# Designing a minibinder for a Streptomyces peptidase inhibitor family I36 protein

Target sequence: MRNIPLRTITFGAAFSAALTLTLSGTAQADGDGDCTDTGNICVYDGTEWGATGGHYDLNDPHSSLAGLDWIGGGTGDVNDDISSMAVRGPYTSCIGFVFWKDTGYSGAWKLGFSYNASPASLDGTIYNNAISSFKKDC

Starting binder: QVLEVRIRGGRMYVRFDGRVREVDNIDDFLDWSGFSDRLRDRIRNPVRDARDRLRDYDDDDDDDDRRRRAMVFVFDLDELQ

The two are predicted to dock like this:
Amino acid sequence: MRNIPLRTITFGAAFSAALTLTLSGTAQADGDGDCTDTGNICVYDGTEWGATGGHYDLNDPHSSLAGLDWIGGGTGDVNDDISSMAVRGPYTSCIGFVFWKDTGYSGAWKLGFSYNASPASLDGTIYNNAISSFKKDC
Amino acid sequence: QVLEVRIRGGRMYVRFDGRVREVDNIDDFLDWSGFSDRLRDRIRNPVRDARDRLRDYDDDDDDDDRRRRAMVFVFDLDELQ
């Protein structure tokens, strides 16, 4: 079983299989489209929390938001395409939902939100359509 | 050099150069910062209306959550310039 040619190609297949297993194994899994779960943050392609466009529920760390396809509308993926957010339920006393300009939790700025701090619009700011990574961080 | 702007419970706090100051608006800090016009605009624009950008998403509106509601902006001033 070991040393089969799937080492190189398996990274693609194993990545797909691991992603599938991860999504099926948790109640708080990313990308299931459930924006009602306490402890998640939902991001939206459009302003006003999905009045138009798609949504995506975030919980796990993402050093890149590329490849997280919008759910329920919109086109493309979440990367550089977020215009509003909704924080679901109370979080700890620290700022817990953090978004960075660049991939790898880096870049010229980051944003943090807690306690239902839910920006209805990033329009007109440097943050609009410019977020590339996310994780829960203090 | 890092600038942190925190909005919590409708009050604004600026951390810069190891010190924290409460301000009524970001311009109270920026006008005395010595930052270039470009840098001031890049900080001011996202922060100026931040209080109005935060709205209740759903029906969990108790006063304790409102007082704890926080938004934090962190700028790397060397990269932002």

All structures and binding outcomes here are computer predictions, not measurements.

## 1. R42F/R55E/E79D

Does R42F/R55E/E79D improve predicted binding, or is it a liability?

Prediction: It's a major liability, and the variant cannot be placed reliably. Binder Arg55, in helix 2, originally forms a salt bridge with target Glu48, so a glutamate there may be repelled. The swaps at helix position 42 and loop position 79 could also contribute.

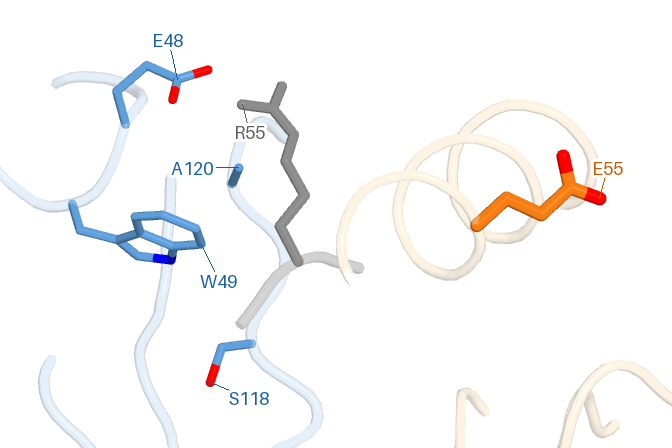
R55E overlaid on the earlier pose near target Glu48 and Trp49, with the old side chain gray, the new one orange and target residues blue. In every panel, a dashed line is a polar contact in that particular model; the text goes by what most predictions agree on, which may be fewer bonds.

## 2. R55F/R69Y/E79L

Does R55F/R69Y/E79L reduce predicted binding?

Prediction: Yes, it reduces it. Phe55 trades the salt bridge for contact with target Phe113 and Ala117. Loop residue Tyr69 loses arginine's hydrogen bond to the target's Asn116 backbone, and Leu79 loses glutamate's to Ala108. The new nonpolar contacts apparently fail to compensate.

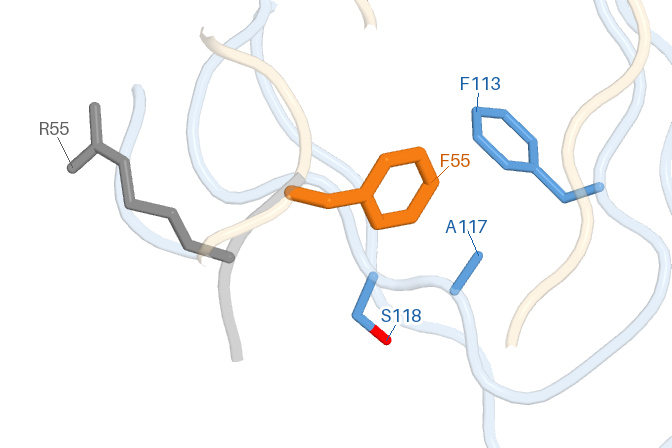
R55F with target Phe113, Ala117 and Ser118.

## 3. A70E/F75Y/E79P

Should I prioritize A70E/F75Y/E79P when choosing which binders to make?

Prediction: No; expected binding falls sharply, with no dependable pose. Binder Ala70 and Phe75 lie in strand 4, which pairs with the target's backbone. Added polarity there, or a rigid proline in the following loop, might disturb that pairing.

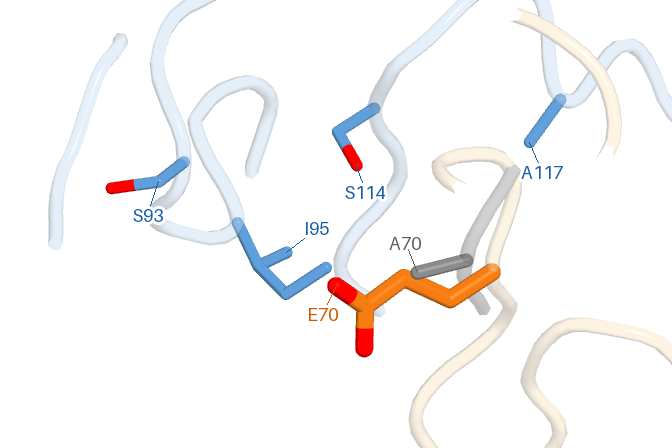
A70E overlaid on the earlier pose near target Ile95 and Ser114.

## 4. D60G

How does predicted affinity change with D60G?

Prediction: It falls. Neither residue makes lasting target contact, yet binder Arg53 loses its hydrogen bond to target Ser121, and binder Leu54 leaves target Pro119. Flexible glycine may loosen helix 2, which carries all three binder positions.

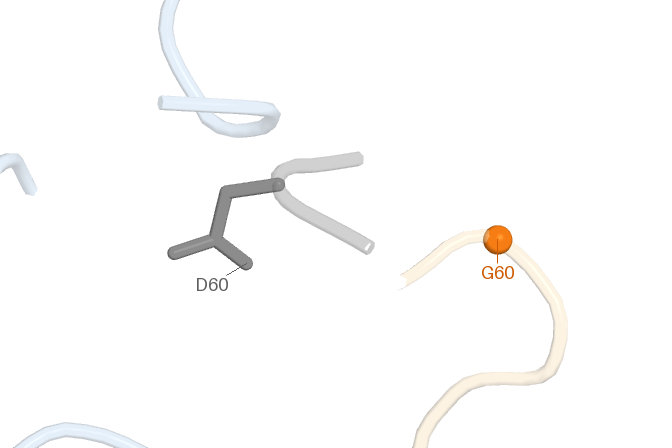
D60G, with no target residue close enough to draw.

## 5. N45R/R68V/M71L

Is N45R/R68V/M71L expected to help binding or hurt it?

Prediction: It hurts badly, leaving the pose uncertain. Of the original binder residues, only strand 4's Met71 makes substantial contact, against target Phe113. Branched leucine may fit there less well than flexible methionine, though its effect is not isolated.

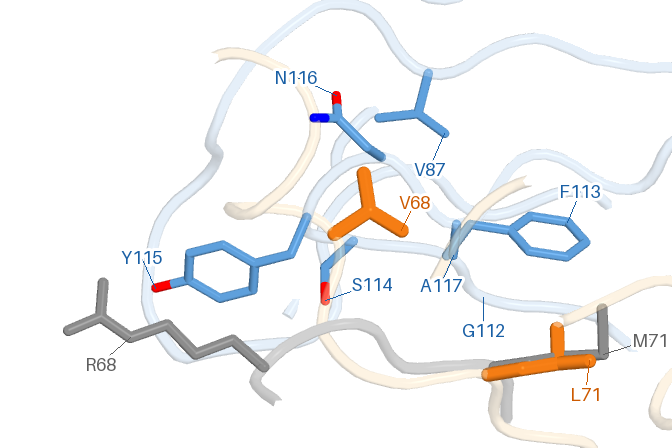
R68V/M71L overlaid on the earlier pose near target Phe113 and Ser114.

## 6. R69W/V72H

Does R69W/V72H weaken modelled binding?

Prediction: Yes, greatly, and no convincing complex emerges. Binder Arg69 originally hydrogen-bonds to target Asn116, while binder Val72 pairs with target Gly112. Tryptophan may not reproduce arginine's reach, and histidine favors strands less than valine does.

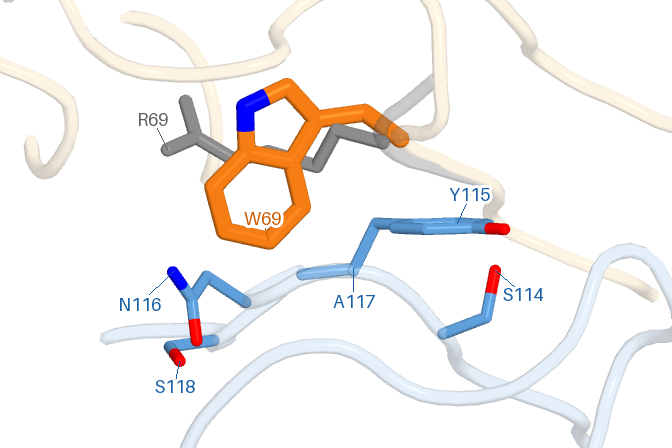
R69W overlaid on the earlier pose near target Asn116 and Ala117.

## 7. M71Y

Is M71Y worth prioritizing?

Prediction: No; expected binding drops steeply, and the binder's placement becomes unreliable. This swap alone replaces the methionine lying against target Phe113, suggesting that the spot poorly accommodates a rigid ring with a polar tip.

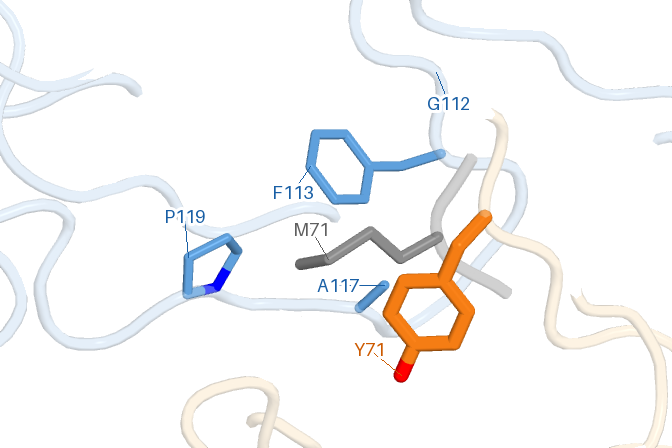
M71Y with target Gly112, Phe113 and Pro119.

## 8. P46F/R53L/R68I

What happens to predicted affinity with P46F/R53L/R68I?

Prediction: It falls. In helix 2, Phe46 reaches target Trp109, while Leu53 exchanges hydrogen bonds to target Ala120, Ser121 and Asp123 for nonpolar contacts. Ile68 only grazes the target. The binder shifts and loses its Arg55 salt bridge, so the added packing may come at the expense of polar anchors.

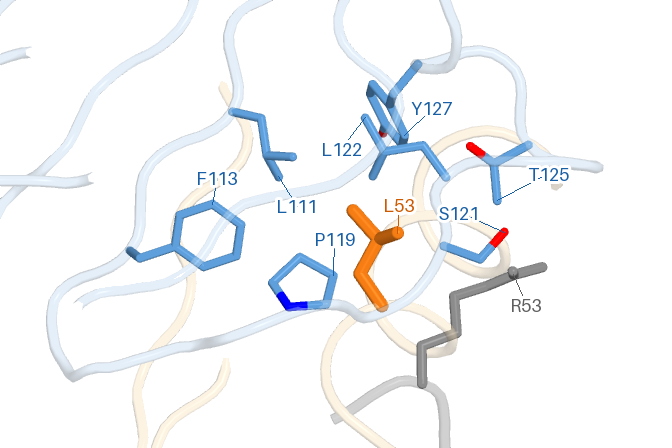
R53L with target Pro119, Leu122 and Tyr127.

## 9. P46T

Is P46T a predicted gain or a liability?

Prediction: It's a severe liability, with no trustworthy pose. Binder Pro46 rests against target Ile126 and Tyr127. Its compact nonpolar ring probably suits that patch better than threonine's hydroxyl, and may also shape helix 2.

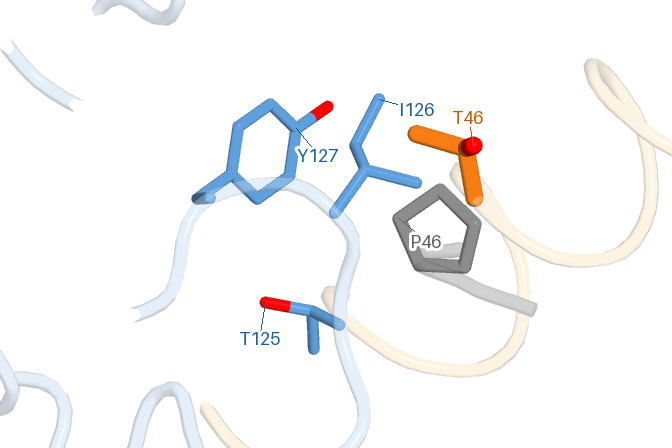
P46T with target Thr125, Ile126 and Tyr127.

## 10. R69M

Does R69M lower predicted binding?

Prediction: Yes, drastically, and the model cannot settle on a complex. Methionine keeps much of arginine's length but cannot donate its hydrogen bond to the target's Asn116 backbone. The charged tip therefore seems important.

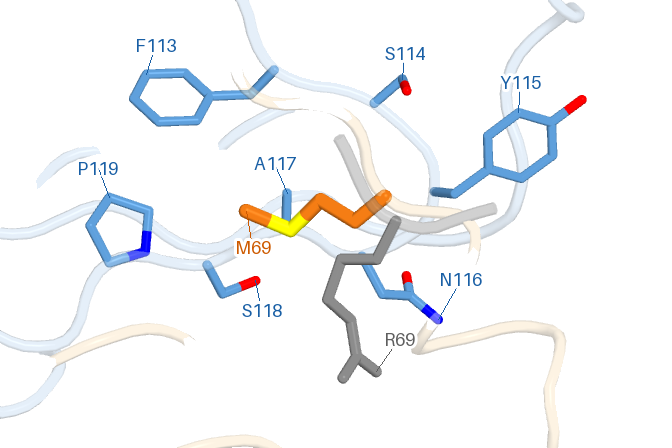
R69M overlaid on the earlier pose near target Asn116 and Ala117.

## 11. D60G/M71V

Should D60G/M71V be high on my list to make?

Prediction: No; expected binding falls sharply, and the pose is unresolved. D60G alone costs less, which suggests that Val71 adds damage, perhaps by being too short to cover target Phe113.

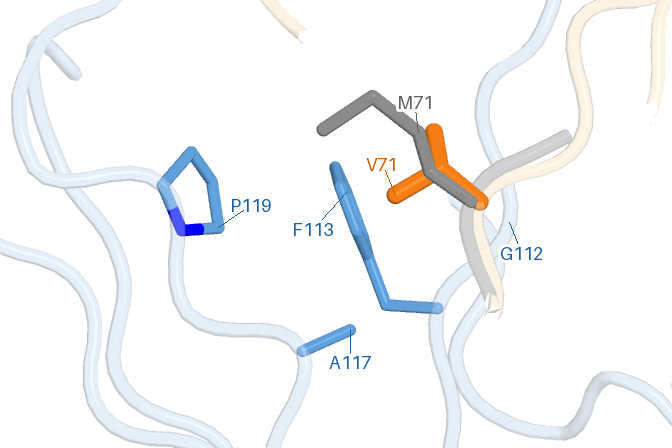
M71V overlaid on the earlier pose near target Phe113 and Pro119.

## 12. A70G

How does predicted affinity respond to A70G?

Prediction: It plunges, leaving no credible placement. Binder Ala70 pairs with target Ser114 through its backbone. Glycine could make the same bond, but its flexibility probably frays this end of strand 4.

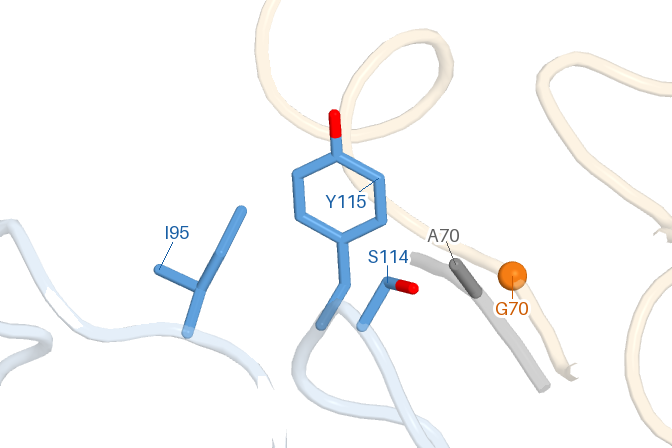
A70G with target Ile95, Ser114 and Tyr115.

## 13. L54Y/R55T/A70Y

Does L54Y/R55T/A70Y improve modelled binding, or is it a liability?

Prediction: It's a liability. Tyr54 hydrogen-bonds to target Ser121, and Tyr70 adds contact with target Ser114. However, Thr55 retains none of arginine's contacts, and the binder shifts, pulling its Tyr57 off target Trp49. Those losses may outweigh the gains.

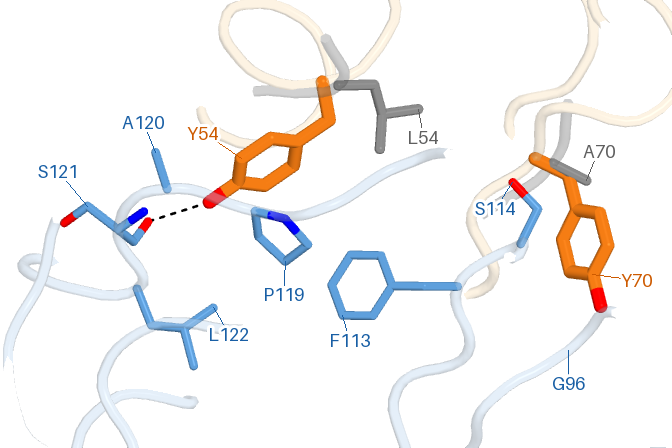
L54Y/A70Y with target Phe113, Ser114 and Ser121.

## 14. A50L

Does A50L reduce predicted binding?

Prediction: No, it increases it greatly. Binder Ala50, in helix 2, has no stable target contact, whereas leucine reaches target Leu111, Phe113 and Tyr127. It appears to fill a vacant hydrophobic space without costing other contacts. This variant replaces the starting design as the current lead.

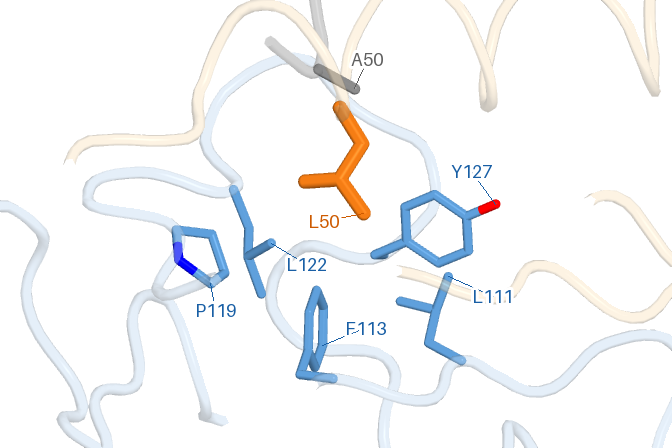
A50L with target Leu111, Phe113 and Tyr127.

## 15. F73M/V74T

Should I prioritize F73M/V74T over the current lead?

Prediction: Yes; expected binding rises, and both swaps carry forward. In strand 4, Met73 keeps contact with target Leu111 but leaves Tyr127, and Thr74 preserves the pairing with target Lys110. Binder Asp49 gains contact with target Thr125, while the Arg55 salt bridge and some packing disappear. These contacts do not clearly explain the gain.

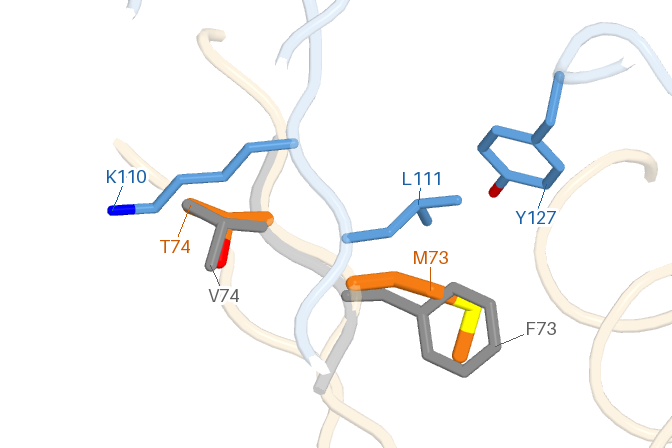
F73M/V74T with target Lys110, Leu111 and Tyr127.

## 16. L50D/R69A

What does L50D/R69A do to predicted affinity?

Prediction: It falls steeply, and the binder shifts. Asp50 abandons target Leu111 and Tyr127, as might be expected of a charge facing a hydrophobic patch. Ala69 makes backbone bonds with target Ser114 but loses the grip on Asn116. Both swaps plausibly contribute.

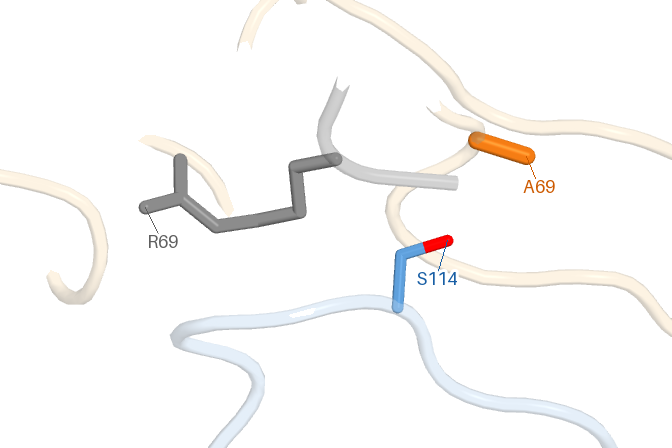
R69A with target Ser114.

## 17. D49L/R53K

Is D49L/R53K expected to be an asset or a liability?

Prediction: It's a liability. In helix 2, Leu49 keeps contact with target Thr125 and adds Gly124. Lys53 retains the hydrogen bond to the target's Asp123 backbone and also touches Ser121 and Thr125. The contacts leave the decline unexplained.

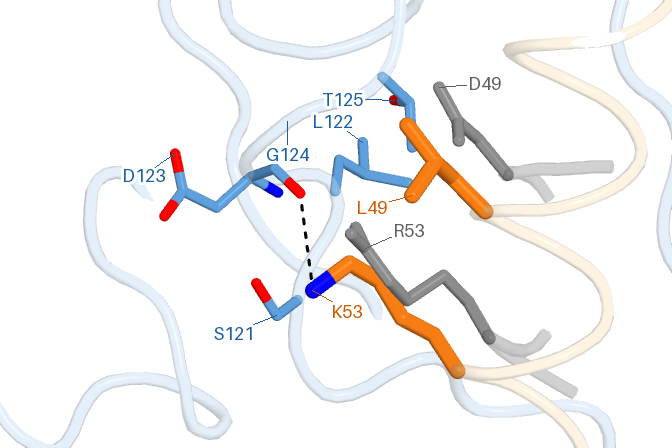
D49L/R53K with target Ser121, Asp123 and Thr125.

## 18. N45D/R53Q/A70F

Does N45D/R53Q/A70F weaken predicted binding?

Prediction: No, it strengthens it, and all three swaps are kept. Gln53 hydrogen-bonds to the target backbone at Ala120 and Ser121 instead of Asp123. Phe70 preserves the strand pairing and lies against target Phe113 and Ser114. Asp45, like the asparagine before it, makes no lasting contact. No single swap can be credited.

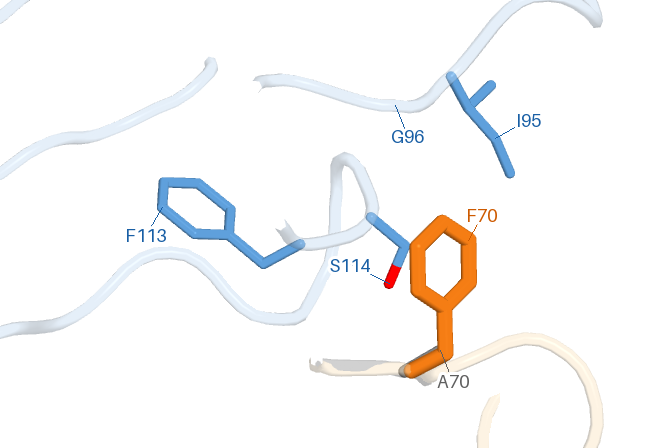
A70F with target Ile95, Phe113 and Ser114.

## What this target wants

The best design combines N45D/A50L/R53Q/A70F/F73M/V74T. It has a confidently modelled interface and far better predicted binding than the start.

Final binder: QVLEVRIRGGRMYVRFDGRVREVDNIDDFLDWSGFSDRLRDRIRDPVRDLRDQLRDYDDDDDDDDRRRRFMVMTFDLDELQ

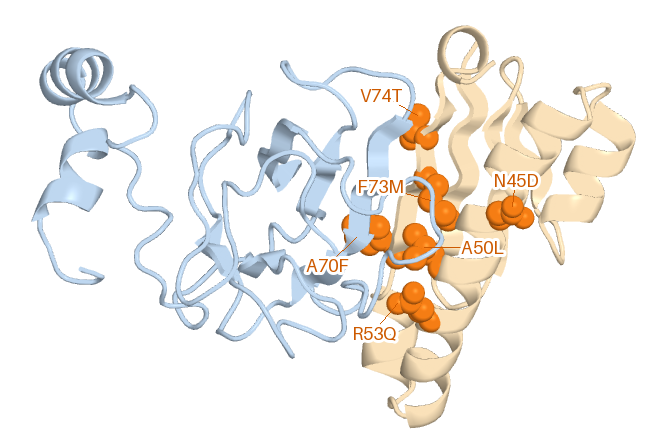
The final complex, with the target pale blue, the binder pale orange and changed side chains as orange spheres.

The predictions favor a binder strand whose positions 70, 72, 74 and 76 pair with target Ser114, Gly112, Lys110 and Ala108. Beside it, they favor nonpolar side chains: Leu50 against target Leu111 and Tyr127, Met71 against Leu111 and Phe113, and Pro46 against Ile126 and Tyr127. Leucine at 50 is the only gain traced to a single swap.

At the edges, the models prefer side chains that hydrogen-bond to the target's backbone: binder Arg69 to Asn116 and, less certainly, Gln53 to Ala120 and Ser121. Phe70, Met73 and Thr74 also appear suitable, though they are tested only in combinations.

The predictions argue against glycine at binder positions 60 and 70, threonine at 46, replacing Met71 or Arg69, and probably a charge at 50. Extra contacts alone do not ensure better predicted binding, particularly when the binder shifts and loses existing ones.